The binder covered a surface made of a largely hydrophobic helix, strands bearing charged side chains, and a short loop. That surface belonged to a DUF3006 domain-containing protein from Bacillota, possibly just one domain of it.

Target sequence: MKYTIDRFEGKWAVCEGENGKMVNIEKSKLPKSARAGDVIVQENGQFRVNKKETEKRRKEIEELMSEIFEK

Starting design, a helical minibinder of 94 residues: GLSEEERKRLREKIFEKFEEMKEAWKEIEELEEKVKDPEDRELVRDKKAAVENRVLWLARAIRRGEPIEEIVELMEEALERMEEMLEFLKEAAQ

Predicted complex (target, then binder):
Amino acid sequence: MKYTIDRFEGKWAVCEGENGKMVNIEKSKLPKSARAGDVIVQENGQFRVNKKETEKRRKEIEELMSEIFEK
Amino acid sequence: GLSEEERKRLREKIFEKFEEMKEAWKEIEELEEKVKDPEDRELVRDKKAAVENRVLWLARAIRRGEPIEEIVELMEEALERMEEMLEFLKEAAQ
């Protein structure tokens, strides 16, 4: 299962799943390195940050923000 | 569906919200560079990611032709994240 962390609210990481639905995952179940914007994968109940997918998404967002808000 | 009057109102709101987002993002960029404390910078990074994710969702919704009321909701959520980030930045950049 693959998720993207949207934000943190209290003890929850609010994430988007592959189906586009939002789910809440307890912060205690995530690696301490996890940040909003990270792509995480779940295997056997354990979560890890997928660094390759995270970087790919970050570059996509950088391009988008530059196109929309560039001065 | 939405009435003609409701659609016109939402389009006007989109224009207003988009201008607010541009002004907020400009201020965010100016203040972000002034934050020095490592812990504050980490929090800024998290808040910035939340803003950027909202903008990505908004862009995707527009490209897919989602209903105008959903576009407005996504813009409001993005702006709310920007305002939260600005609130933090104004204190952290002092």

All structures and outcomes here were computed, not measured, and real binding may differ. Each variant was made from the best design so far, the incumbent, and compared with it. Substitutions always refer to the binder.

K26D left the binder equally good in the prediction. Neither lysine nor aspartate at this first-helix position made steady contact with the target, which probably explains why reversing the charge mattered so little. The starting design remained the incumbent.

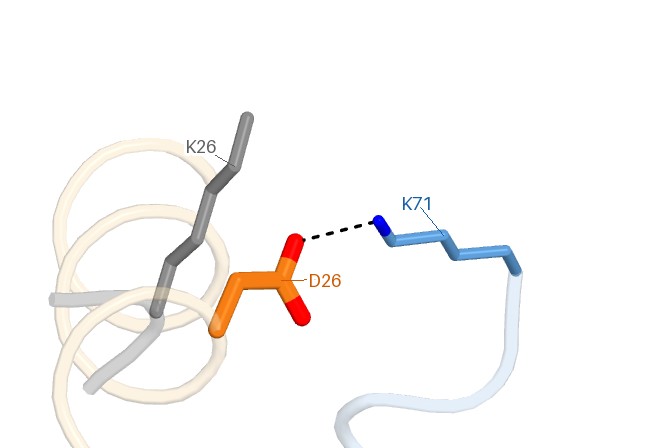
K26D near target Lys71, with the old side chain gray, the new one orange and target residues blue. Here and below, any dashes link polar atoms that lie close in one sampled model; the text follows the consensus of the predictions, so the two can differ.

D46L: a worse binder, as modelled. Asp46, on the binder's second helix, had only grazed the target's loop residues Arg35 and Ala36. With leucine, the binder could not be placed reliably. Losing a negative charge near the arginine may have hurt, and Asp46 stayed.

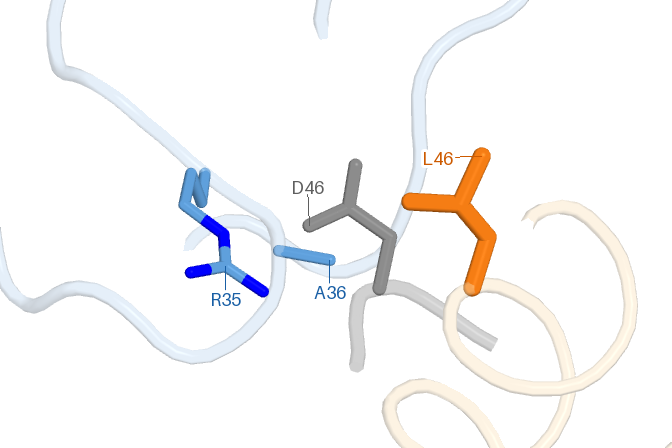
D46L beside target Arg35 and Ala36.

In summary, E52M/N53R was a predicted improvement and became the incumbent. Binder Glu52 had packed against target Ile61, whereas methionine also reached Glu62 and Met65, a plausible fit for a flexible, nonpolar chain. Binder Arg53 traded asparagine's hydrogen bond to the target's Ile5 backbone for a salt bridge with Asp6. Binder Arg60 also paired with target Glu16. Either substitution, or both, could have supplied the gain.

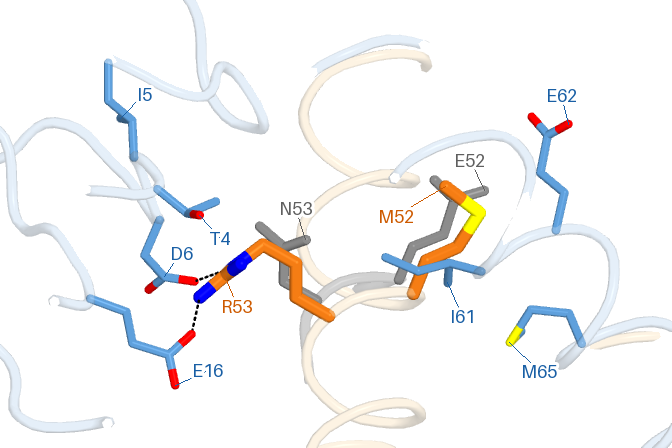
E52M/N53R with target Ile5, Asp6, Ile61, Glu62 and Met65.

The way I see it, R53S/V55L was a large loss for predicted binding, with no dependable pose. Serine could not replace the salt bridge to target Asp6, and leucine may have crowded the spot where binder Val55 met target Met65 and Phe69. The two effects could not be separated.

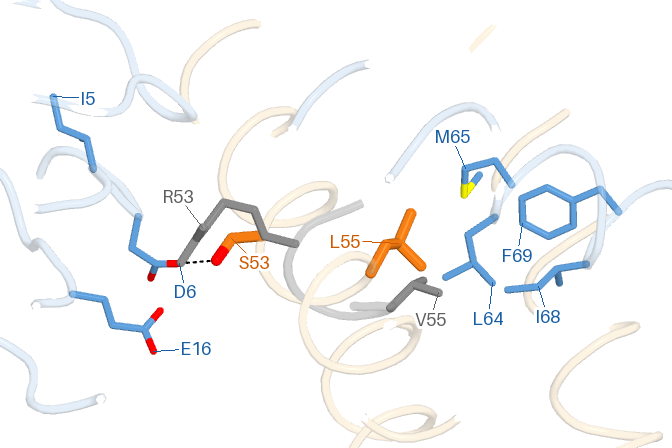
R53S/V55L with target Asp6, Met65 and Phe69.

I'd call L56I/M82R a heavy loser in the model, which found no convincing complex. Binder Leu56 had rested on target Ile61, and Met82, from the third helix, on target Phe69. Altered branching at the first site or a charge in the hydrophobic second site could have been responsible.

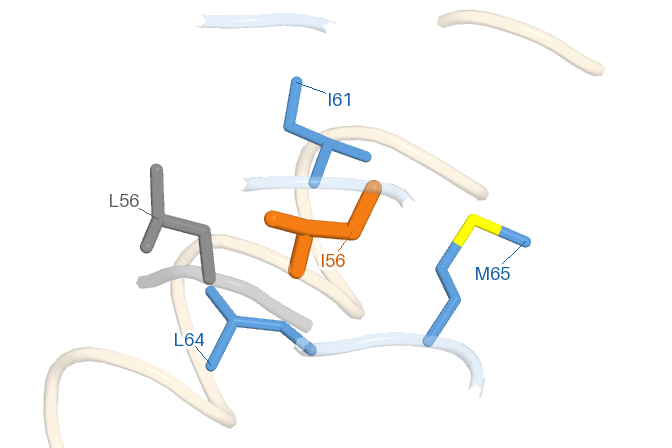
L56I beside target Ile61, Leu64 and Met65.

R45H left the binder about as strong, by prediction. On the second helix, arginine's salt bridge with target Asp38 gave way to histidine packing against target Arg35, while binder Ala49 settled against target Ala36. These changes may have balanced, and the incumbent kept Arg45.

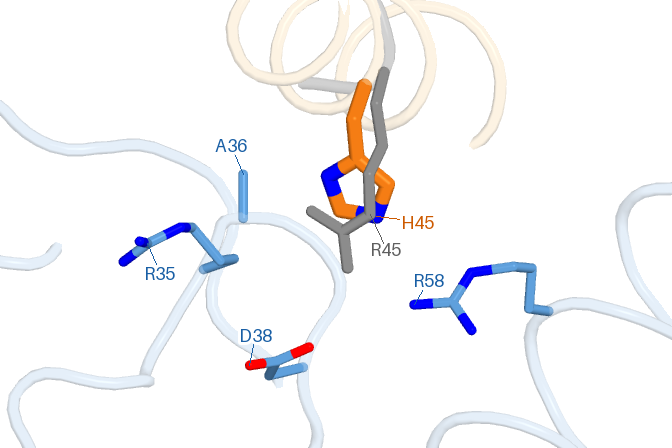
R45H with target Arg35, Ala36 and Asp38.

R45Q: a far worse binder in the calculation, with no trustworthy placement. Glutamine also gave up the salt bridge to target Asp38, but histidine had done so harmlessly, so that loss alone did not explain the result.

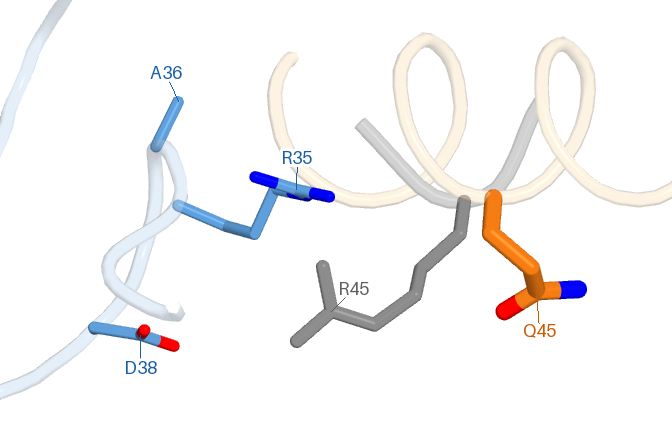
R45Q near target Arg35, Ala36 and Asp38.

The summary for M21A/D46Y was a severe predicted setback, leaving the pose uncertain. Alanine removed most of the binder side chain that had leaned on target Phe69. Tyrosine replaced Asp46, which in this incumbent formed a salt bridge with target Arg35 and packed on Ala36. The result echoed D46L, though either substitution might have caused it.

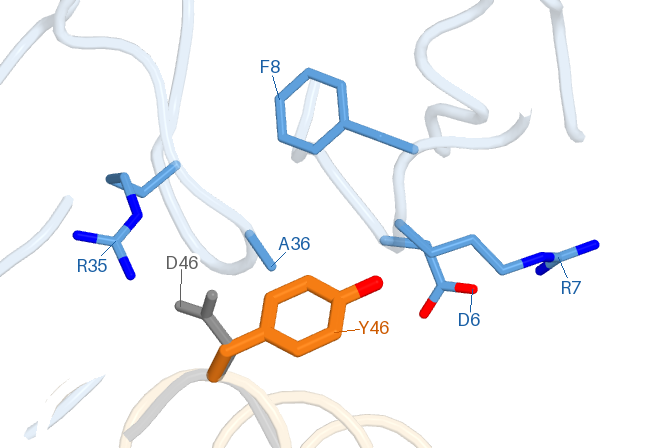
D46Y, laid onto the earlier design's pose, near target Arg35 and Ala36.

As I see it, E42D/W57S was a major loss for computed binding, and no reliable pose emerged. Binder Glu42 had held target Arg35 through a salt bridge and a backbone hydrogen bond, which the shorter aspartate might not preserve. Binder Trp57 had covered target Glu16 and Met22 and hydrogen-bonded to Glu16. Serine offered little of that surface, but its effect was not isolated.

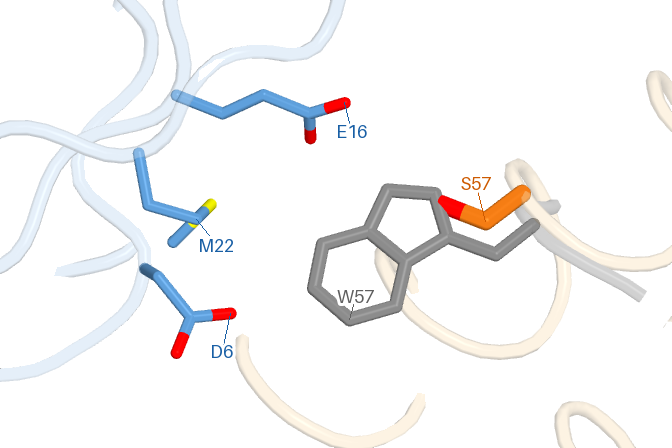
W57S with target Asp6, Glu16 and Met22.

I'd call F18V a loser for predicted binding, by a wide margin. The ring of binder Phe18, on the first helix, had packed against target Ile68 and Phe69. With valine the model could not settle on a pose, suggesting that this patch needed a large side chain as well as a hydrophobic one.

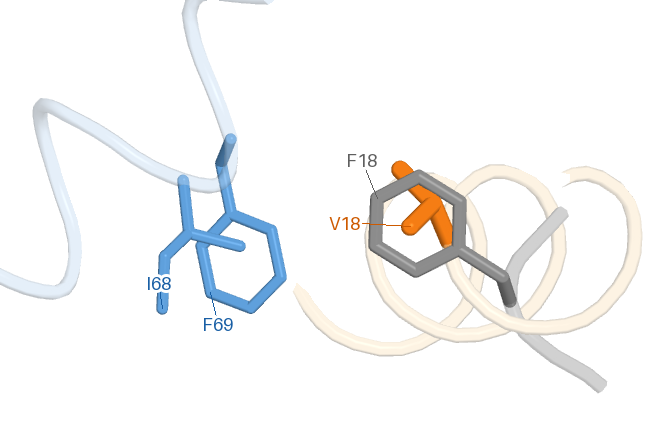
F18V beside target Ile68 and Phe69.

A49V left the binder much stronger in the prediction and became the incumbent. Binder Ala49 had only brushed target Ala36 and Gly37, while valine packed against Ala36. Its added methyl groups probably filled spare room beside these small loop residues. The gain came even though binder Met52 lost contact with target Glu62.

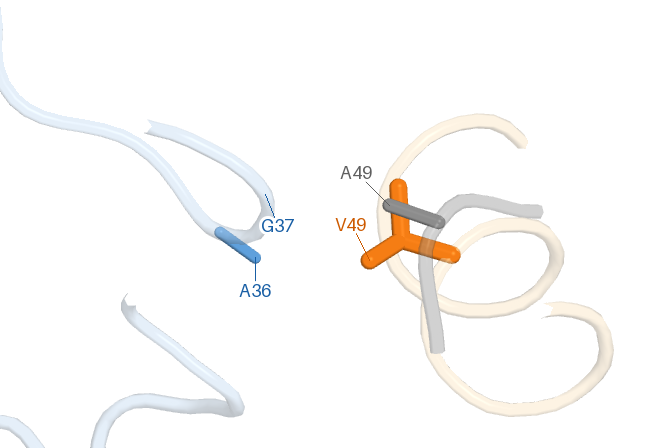
A49V against target Ala36 and Gly37.

R45E/R54K: a much worse binder, as computed. In this incumbent, binder Arg45 lay against target Arg35, despite their like charges, and hydrogen-bonded to the Ala36 backbone. Glutamate paired with target Arg58 instead. Lysine lost the salt bridge from binder Arg54 to target Asp6, so keeping the charge did not keep the contact. Binder Leu56 and Ala59 also came away from target Leu64. Neither substitution could be blamed individually.

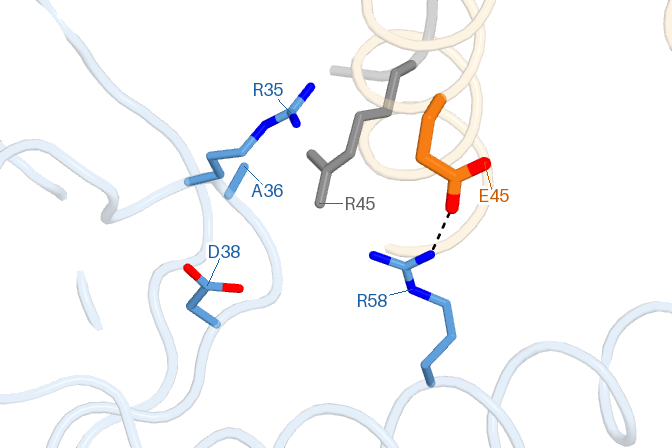
R45E with target Arg35, Ala36, Asp38 and Arg58.

Summing up M21F/V55M, the model showed a large setback. Binder Phe21 still touched target Phe69, but Met55 kept only target Met65 of valine's two partners. Binder Met82 also lost target Phe69, and binder Leu56 lost target Leu64. Together, the larger side chains may have disturbed an already snug fit.

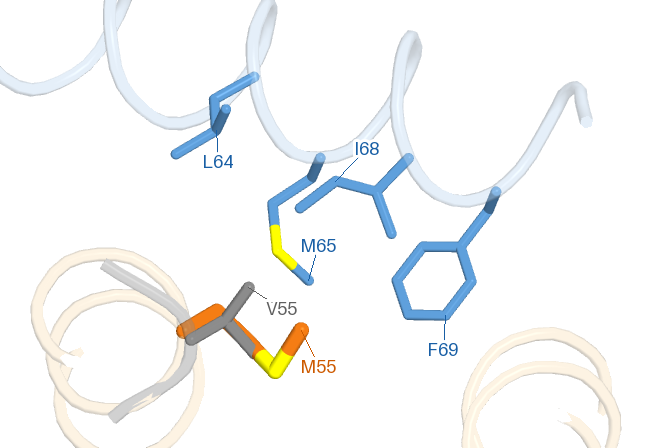
V55M with target Leu64, Met65, Ile68 and Phe69.

To my eye, R45S was a non-event for predicted binding. Serine scarcely reached target Arg35 and gave up the hydrogen bond to the Ala36 backbone. Arginine's contacts thus looked dispensable, perhaps offset by charge repulsion, although this left glutamine's result unexplained. The incumbent stood.

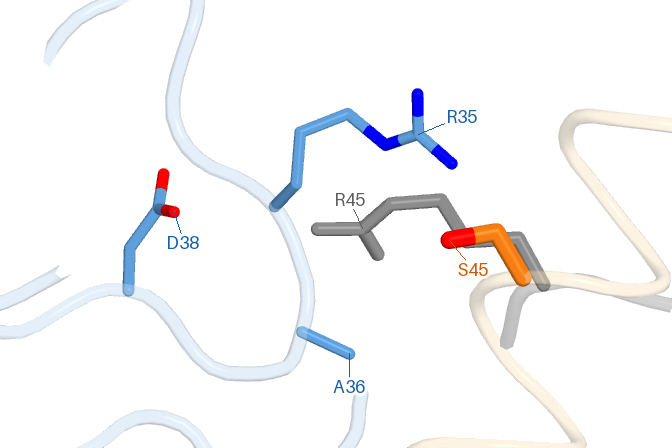
R45S near target Arg35, Ala36 and Asp38.

I'd call F18Y neutral for modelled binding. Binder Phe18 had packed on target Ile68, and tyrosine hydrogen-bonded to that residue's backbone. Set beside F18V, this suggested that a large ring mattered and the hydroxyl added little. Phe18 was retained.

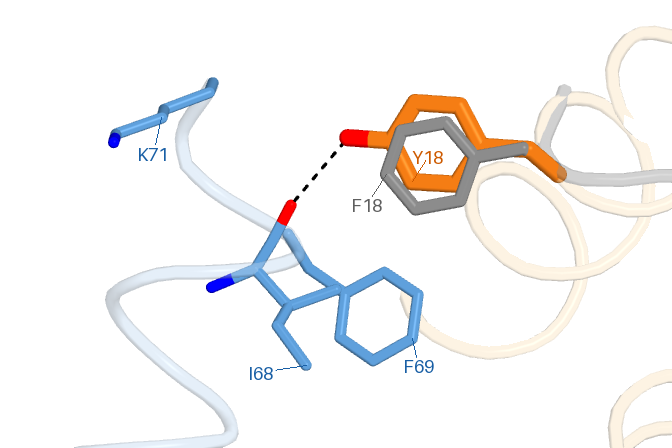
F18Y with target Ile68, Phe69 and Lys71.

R45H/I62K left the binder stronger, by prediction, and took over as incumbent. Histidine kept the packing on target Arg35 and the hydrogen bond to the Ala36 backbone, and replaced the like-charge encounter with a hydrogen bond to Arg35. Binder Val49 now also reached target Gly37. Binder position 62, on the second helix, had no steady target contact before or after. R45H alone had been neutral before Val49 arrived, so the credit could not be assigned to histidine.

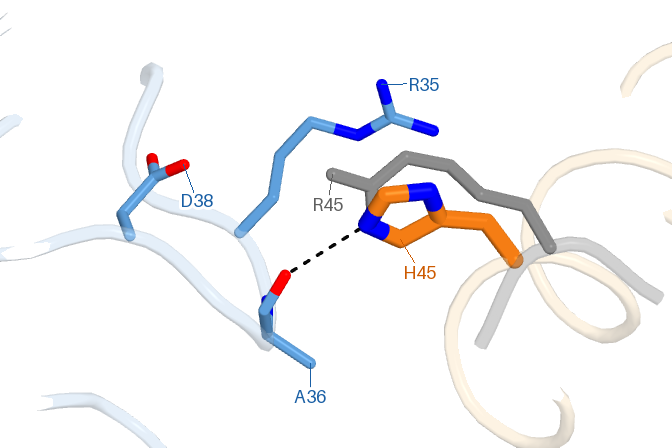
R45H with target Arg35, Ala36 and Asp38.

V49I/R53E: a far worse binder in the model, with no credible pose. Binder Arg53 had packed on target Thr4 and Asp6 and formed salt bridges with Asp6 and Glu16, acids that should repel glutamate. Isoleucine may also have overfilled the space by target Ala36 and Gly37. I suspected the charge reversal, but neither substitution was tested alone.

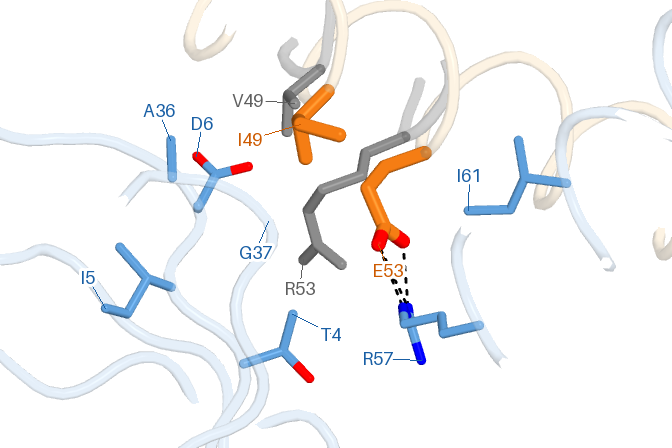
V49I/R53E with target Thr4, Asp6, Ala36 and Gly37.

In sum, M52I was a predicted setback. Isoleucine still packed against target Ile61 and Met65, but binder Leu56 lost its contact with Ile61. Branching close to the backbone may have accommodated the neighboring residues less well than methionine's flexible chain, which stayed.

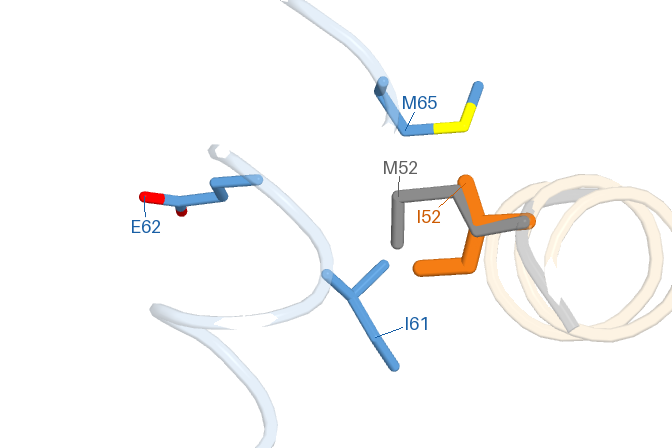
M52I with target Ile61, Glu62 and Met65.

The way I read it, M52F/R54Q was a large loss for expected binding. Phenylalanine kept target Ile61 and Met65 as partners, but glutamine lost the salt bridge to target Asp6. The pose shifted, separating binder Arg53 from target Thr4 and Glu16, and binder Val55 from target Phe69. The bulky ring, the missing charge or both may have driven the move.

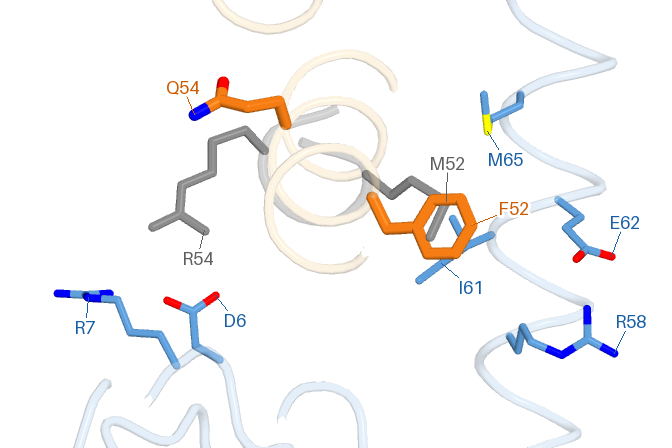
M52F/R54Q with target Asp6, Arg7, Ile61 and Met65.

The best design overall carried R45H/A49V/E52M/N53R/I62K. It was predicted to bind far better than the start, with a confidently modelled interface.

Final sequence: GLSEEERKRLREKIFEKFEEMKEAWKEIEELEEKVKDPEDRELVHDKKVAVMRRVLWLARAKRRGEPIEEIVELMEEALERMEEMLEFLKEAAQ

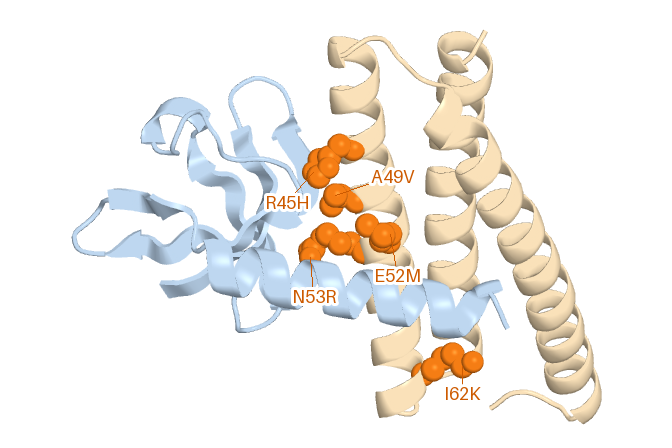
The final complex, with the target pale blue, the binder pale orange and side chains that differ from the start as orange spheres.

Against the target's helix, at Ile61, Leu64, Met65, Ile68 and Phe69, the predictions favored well-fitted hydrophobic side chains. The binder supplied an aromatic ring at 18 and methionine at 52, supported by Met21, Trp25, Val55, Leu56, Ala59 and Met82. Valine at 18 and isoleucine at 52 were disfavored, as were the paired substitutions that enlarged Val55.

Against the target's strands, the favored design offered binder Arg53, Arg54 and Arg60 to the acids Asp6 and Glu16, with binder Trp57 covering Met22. Every variant that replaced Arg53, Arg54 or Trp57 fared far worse in the model, though each carried a second substitution.

At the target's loop, the predictions favored binder Val49 against Ala36 and Gly37, the clearest gain from a single substitution, and argued for keeping Asp46 near Arg35. Binder position 45 accepted arginine, histidine or serine, but glutamine was one to avoid.